# Fitting a minibinder to a Stentor phosphatase

A methionine sits partway along a helix of the protein-serine/threonine phosphatase from Stentor coeruleus, within a hydrophobic stripe bordered by charged residues. A three-helix minibinder of 73 residues is modelled against this site. Every structure and outcome here is computed, and none has been confirmed by experiment.

Target: MEVSESLNQETTNEHIVTSIMKQIRMFLALKYCKTDNIPAEVIPRIYIGSIGSAMSKNKLQEIGITHILCVADNISPIFPEDFTYKIIKILDSPDVNITEYFQECFEYINSALANGKILVHCFAGKSRSASVIIAYLMKFKMWTFDQAYVHVKQRRPIIEPNPGFVEQLREYFDRRE

Starting binder: QSLEELLRRFENTLRREVAREFIRLLDEGDDPEDILREIKRLIKRLARRQLKKNKARLRAFDAAVDRYFADVR

This is the structural model for those sequences.
């Protein structure tokens, strides 16, 4: 009769916790579908939203979205037969260097604008997607961080990039001297 | 086996109670981060109740919850 209680505790606990986290993410996605499901137009043809927007096929089609840029982990293309997807796996952590992904994001956004409209989203639509769009506006509209932030915040009031992303955005584009 | 049945019951209780609490909160105006905080609190309360006879397992479970909730954003 042999049971490694220490090993069983850790392995089983992690299985139970990861299973519950999947369920929690599913319920949060349903909450966003109910309460935060309208993409906000930031500038012509560029939209921001949460997973709730990304799951709202009819709204995306009514707007004329053709391309979806997902900047989040653990999200797969939801309607791959209806939209063109790019998935860039970015954790919403201050320790992540988000600037490494900007060129890839900009190229995809620009390709979408040639013939269509784009949704840029993450899970909550607060930090990762906001940071990418702020960076895009700073690069292609030549706005300061504060100008871009205020502009996006007016159109999606809940945005709140994490402090590490804010610092990186200011430093990456700060060449005014 | 008894341990396996305990853990299966615990996991089933967690799934059921988390779903019930989320459905209760779904139509309220609560911010998702506030909902997460309430759900984390519920999970820890259920663990204290269901695992109270095995304090080592309870401590390991609490630590895992704290670790994985830190990654949810």
């Amino acid at each position: 009769m042999e049971v490694s209680e220490s090993l069983n505790q850790e392995t089983t606990n992690e299985h139970i916790v990861t299973s519950i986290m999947k369920q929690i993410r599913m319920f949060l996605a349903l909450k966003y579908c109910k309460t935060d499901n309208i993409p906000a137009e930031v500038i012509p043809r560029i939209y921001i939203g949460s997973i709730g927007s990304a799951m709202s096929k009819n709204k995306l089609q009514e707007i004329g979205i053709t391309h979806i840029l997902c900047v989040a982990d653990n999200i797969s293309p939801i309607f791959p037969e209806d939209f063109t997807y790019k998935i860039i796996k970015i954790l919403d952590s201050p320790d992540v260097n988000i600037t490494e992904y900007f060129q890839e994001c900009f190229e995809y956004i620009n390709s979408a604008l040639a013939n269509g409209k784009i949704l840029v989203h993450c899970f909550a639509g607060k930090s990762r997607s906001a940071s990418v769009i702020i960076a895009y506006l700073m690069k292609f509209k030549m706005w300061t961080f504060d100008q871009a932030y205020v502009h996006v915040k007016q159109r999606r009031p809940i945005i709140e990039p994490n402090p590490g992303f804010v610092e990186q955005l200011r430093e990456y584009f700060d060449r005014r001297e | 086996q008894s341990l396996e049945e305990l853990l299966r019951r615990f996991e089933n209780t967690l799934r059921r109670e988390v779903a019930r609490e989320f459905i209760r909160l779904l139509d309220e105006g609560d911010d998702p981060e506030d909902i997460l905080r309430e759900i984390k609190r519920l999970i820890k309360r259920l663990a204290r109740r269901q695992l109270k006879k095995n304090k080592a397992r309870l401590r390991a479970f609490d630590a895992a919850v704290d670790r994985y909730f830190a990654d949810v954003r």

Each step mutates the running best, which at first is the starting binder.

## Step 1: L36->Y

With the running best as the baseline, L36->Y leaves predicted affinity about level. In binder helix 2, leucine grazes target I24 and L28, while tyrosine grazes only L28. Binder F22 and F61 lose some packing, apparently at little cost. The mutation is not kept.

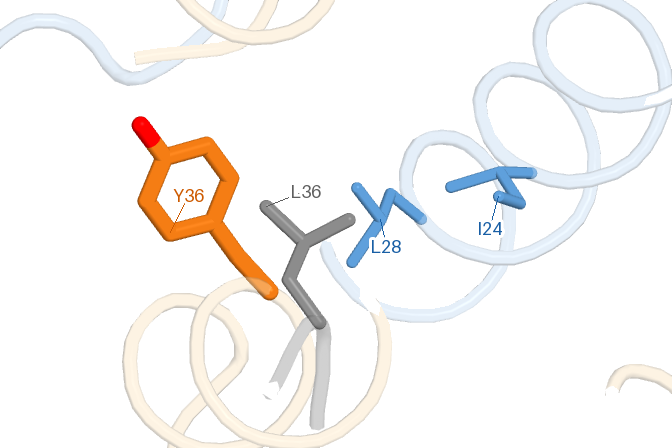
L36->Y near target I24 and L28, with the old side chain gray, the new one orange and target residues blue. Here and below, any dashes link polar atoms that lie close in one sampled model; some don't hold up in repeat predictions, and the text doesn't count them.

## Step 2: F22->Y/I39->V

Consider F22->Y/I39->V, which worsens predicted binding. In binder helix 1, Y22 still rests on target F27 and adds a hydrogen bond to its backbone, but leaves target L28. In helix 2, the smaller V39 retains contact with target I24. Either mutation could be responsible, and both are dropped.

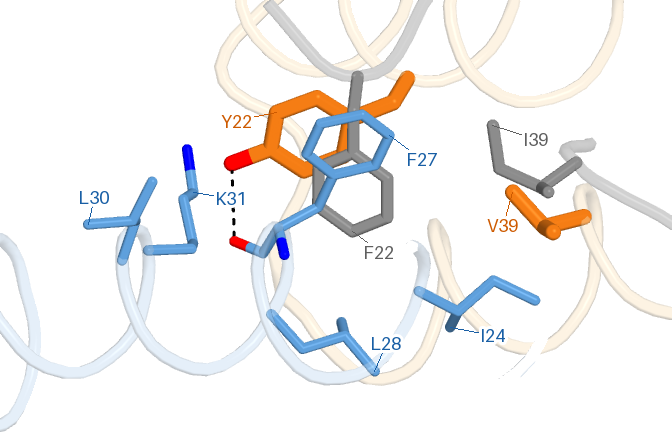
F22->Y/I39->V beside target I24, F27, L28, L30 and K31.

## Step 3: V18->A

With V18->A, predicted binding goes down. This valine in binder helix 1 lightly brushes target Q23 and I24, whereas alanine makes no lasting contact. Binder L7, F22 and F61 also lose some packing, though new contacts form elsewhere. Valine's bulk may help seat the helix, and it stays.

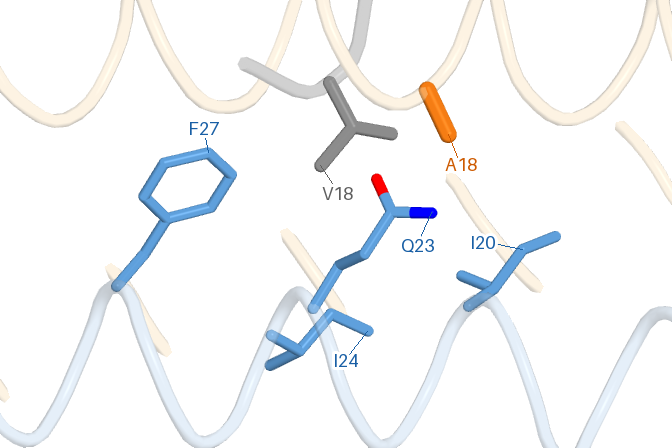
V18->A near target I20, Q23, I24 and F27.

## Step 4: I43->K/A56->S

Against the running best, I43->K/A56->S sharply lowers predicted affinity. Beforehand, I43 in binder helix 2 skims target I20 and I24, and A56 in helix 3 has no regular partner on the target. The variant cannot be placed reliably, so its contacts are unknown. A charge in hydrophobic surroundings is a plausible cause, but lysine is not tested alone. Neither mutation is kept.

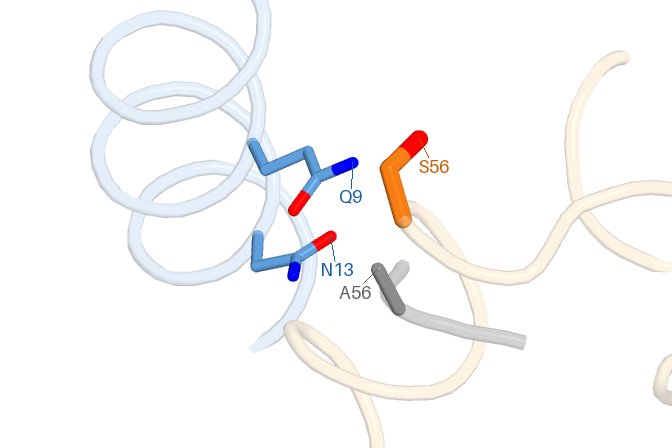
A56->S near target Q9 and N13, with the variant overlaid on the earlier pose.

## Step 5: E11->K/I43->V

Consider E11->K/I43->V, which makes predicted binding far worse. E11 in binder helix 1 lies against target I16, and lysine reverses its charge, while valine shortens binder position 43 near target I20 and I24. No dependable model of the complex emerges to show which matters more. The pair is discarded.

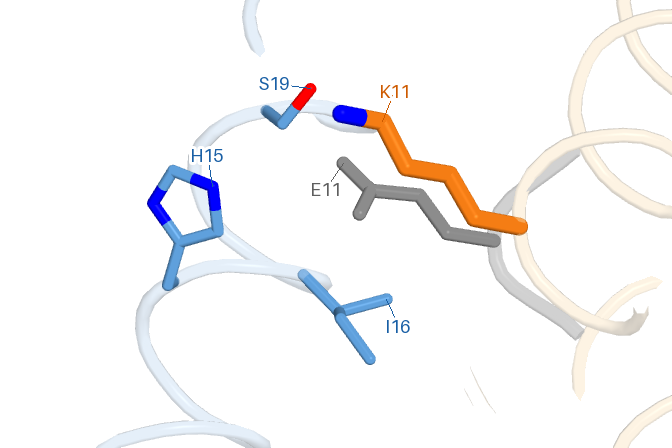
E11->K near target H15, I16 and S19, with the variant overlaid on the earlier pose.

## Step 6: R57->Y

With R57->Y, predicted binding roughly stays put. In binder helix 3, arginine leans on target Q9, whereas tyrosine leans on target N13. Binder F61 meanwhile loses touch with target N13 and I16. The ring seems to rearrange packing without adding to it, and R57 remains.

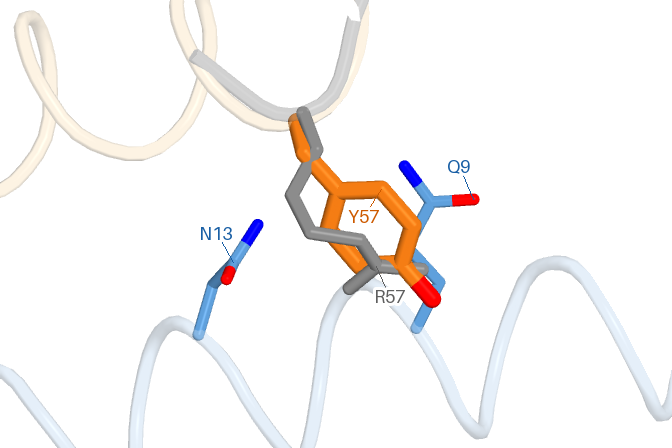
R57->Y near target Q9 and N13, with the old binder overlaid on the new pose.

## Step 7: E11->Q/R67->E

Relative to the running best, E11->Q/R67->E greatly lowers predicted affinity. Glutamine neutralizes the binder side chain next to target I16. In binder helix 3, glutamate replaces the arginine that forms a salt bridge with target E14. Repulsion there could explain the loss, but the variant's placement is uncertain and the mutations come together. Both are dropped.

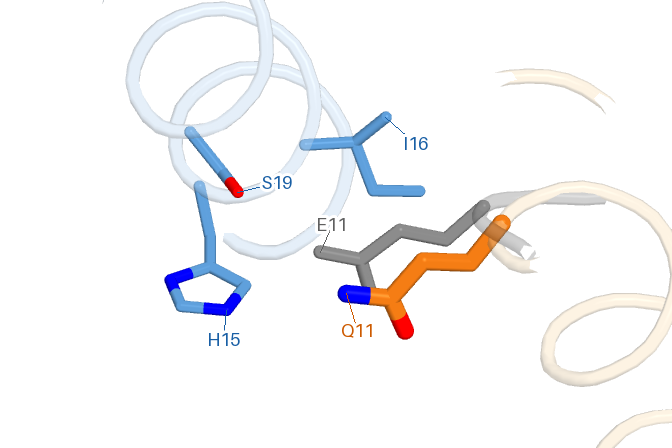
E11->Q near target H15, I16 and S19, with the variant overlaid on the earlier pose.

## Step 8: L26->D

Consider L26->D, which improves predicted binding. Near the end of binder helix 1, leucine merely rests against target K31, but aspartate forms a salt bridge with it. Pairing with the lysine's charged tip is the likely source of the gain. Elsewhere, binder L7 picks up target I16, and binder D71 comes close to the like-charged target D73. This variant becomes the running best.

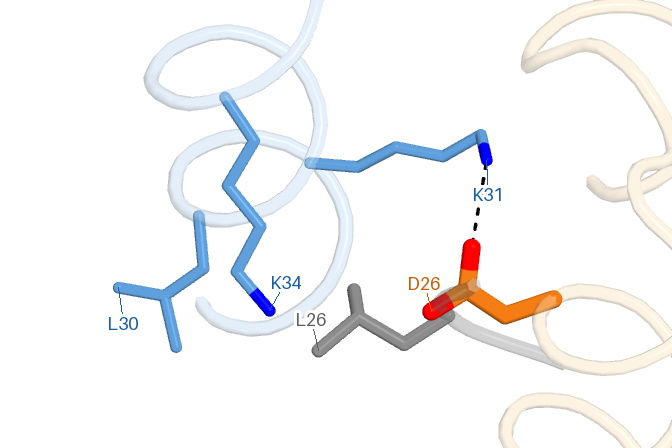
L26->D beside target L30, K31 and K34.

## Step 9: N54->G

With N54->G, predicted binding hardly moves. This binder loop residue only grazes target Q9, and glycine gives up that touch. Binder D71 also slips off target L91. Neither contact appears essential, and the running best is unchanged.

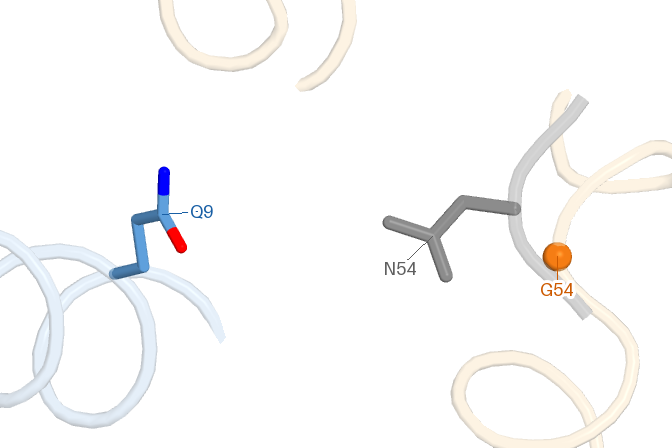
N54->G near target Q9.

## Step 10: L14->I/F22->Q

With the running best as the baseline, L14->I/F22->Q steeply lowers predicted affinity. Both sit in binder helix 1. Isoleucine preserves contact with target I20, but glutamine loses the phenylalanine's hold on target F27 and L28. Binder I35 and L36 now reach L28, without rescuing the design. A polar residue probably suits this greasy patch poorly, although the branched I14 may also contribute. Neither is kept.

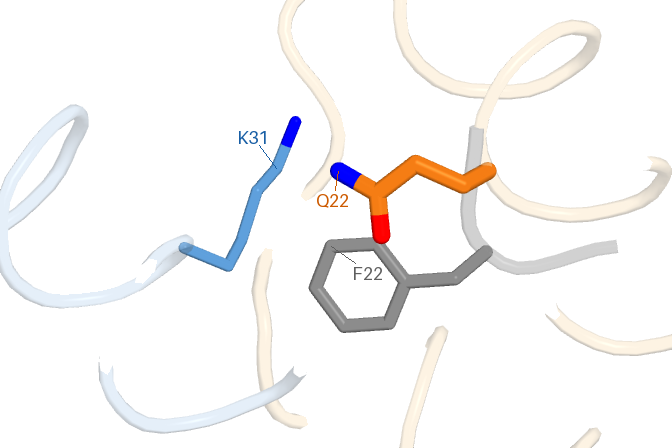
F22->Q near target K31, with the old binder overlaid on the new pose.

## Step 11: Y68->H

Consider Y68->H, which tends to leave predicted binding alone. In binder helix 3, histidine reproduces tyrosine's hydrogen bond to target E14 and its packing against target E14, V17, T18 and M21. Either polar ring seems able to do this job. Y68 stays.

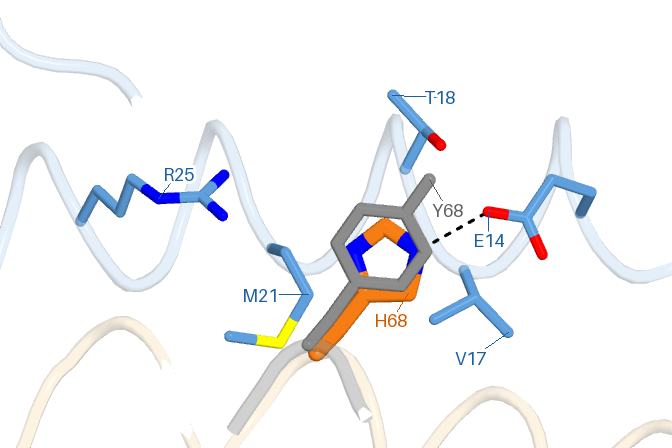
Y68->H among target E14, V17, T18, M21 and R25.

## Step 12: F22->Y/R67->Y

With F22->Y/R67->Y, predicted binding goes down sharply. Binder Y22 again trades target L28 for a hydrogen bond to the backbone of target F27. Binder Y67 loses the salt bridge to target E14 and finds no replacement, while neighboring Y68 leaves target M21. The result fits a useful role for arginine's charge, without isolating it. Both mutations are dropped.

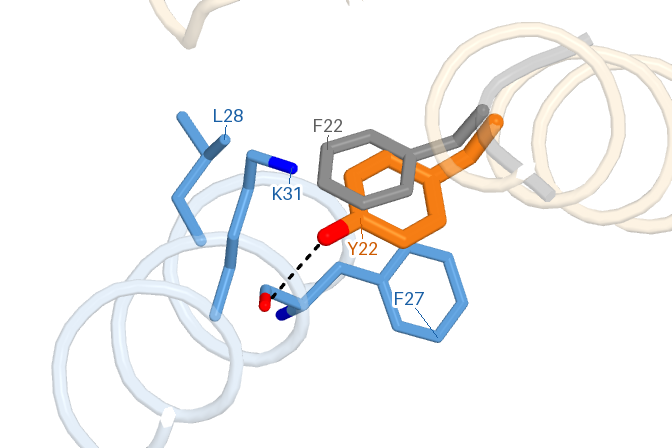
F22->Y beside target F27, L28 and K31.

## Step 13: I39->M/A70->K

Compared with the running best, I39->M/A70->K keeps predicted affinity near baseline. Binder M39 covers target I24 as isoleucine does. Late in binder helix 3, A70 shares a backbone hydrogen bond with target D92, which K70 only brushes. New contacts, including binder I35 against target L28, may offset the losses around the binder's tail. The pair is not carried forward.

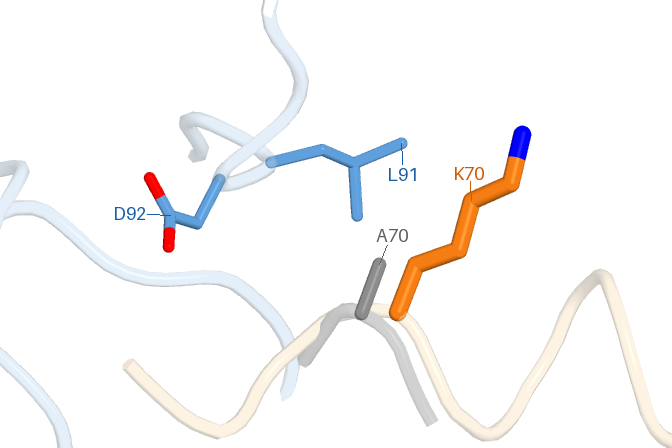
A70->K near target L91 and D92.

## Step 14: F10->K/L14->I

Consider F10->K/L14->I, which weakens predicted binding. In binder helix 1, F10 lies on target I16 and lysine does not, while I14 again maintains contact with target I20. Binder R67 and Y68 also lose their polar bonds to target E14, though Y68 gains one to target T18. Lost hydrophobic cover may be the cause, but I14 cannot be excluded. Neither is kept.

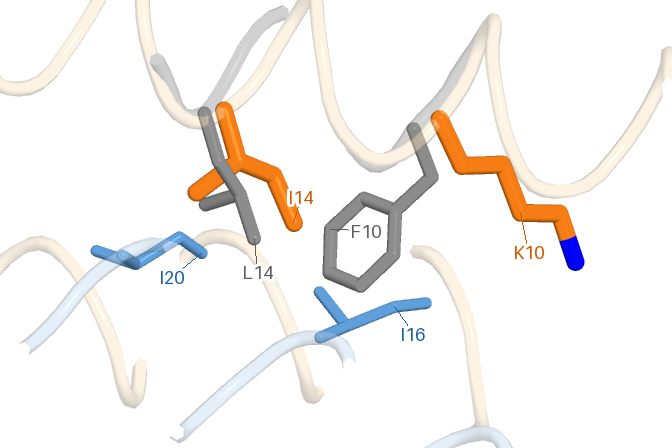
F10->K/L14->I beside target I16 and I20.

## Step 15: F22->M/D71->E

With F22->M/D71->E, predicted binding goes up. The flexible M22 in binder helix 1 keeps target F27 and reaches target Q23 and I24, while binder I35 and L36 take over target L28. In binder helix 3, the longer E71 exchanges a salt bridge with target R128 for one with target R25. It hydrogen bonds to target N74 instead of the backbone of target D73, though it remains near that residue's negative charge. Better packing, longer reach or both may explain the gain. This variant becomes the running best.

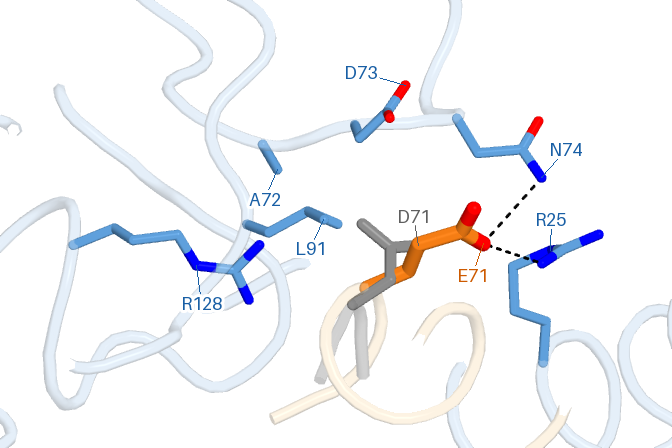
D71->E among target R25, D73, N74, L91 and R128.

## What the target wants

The best design overall carries F22->M/L26->D/D71->E. Its predicted binding is far better than that of the starting binder, and its interface is modelled with confidence.

Final binder: QSLEELLRRFENTLRREVAREMIRLDDEGDDPEDILREIKRLIKRLARRQLKKNKARLRAFDAAVDRYFAEVR

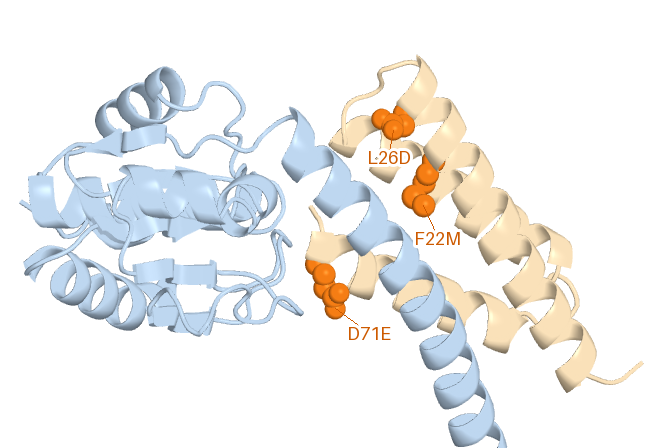
The final complex, with the target pale blue, the binder pale orange and the side chains changed by F22->M/L26->D/D71->E as orange spheres.

The predictions favor hydrophobic cover along the target's helix. Binder L7, F10 and F61 meet target I16; binder V18, I39 and I43 cover target I20 and I24 between them; and binder Y68, F69 and V72 surround target M21. Binder position 22 appears to suit a nonpolar side chain such as methionine or phenylalanine, while position 68 accepts tyrosine or histidine.

Around this stripe, the predictions favor complementary charges. Binder D26 opposite target K31 is the clearest case, because it is tested alone. Binder R67, E71 and E33 likewise pair with target E14, R25 and K126, respectively.

The predictions argue against shrinking binder V18 to alanine. More tentatively, since these mutations appear only in pairs, they disfavor lysine at binder positions 10 and 43, glutamine or tyrosine at 22, isoleucine at 14, and replacing E11 or R67.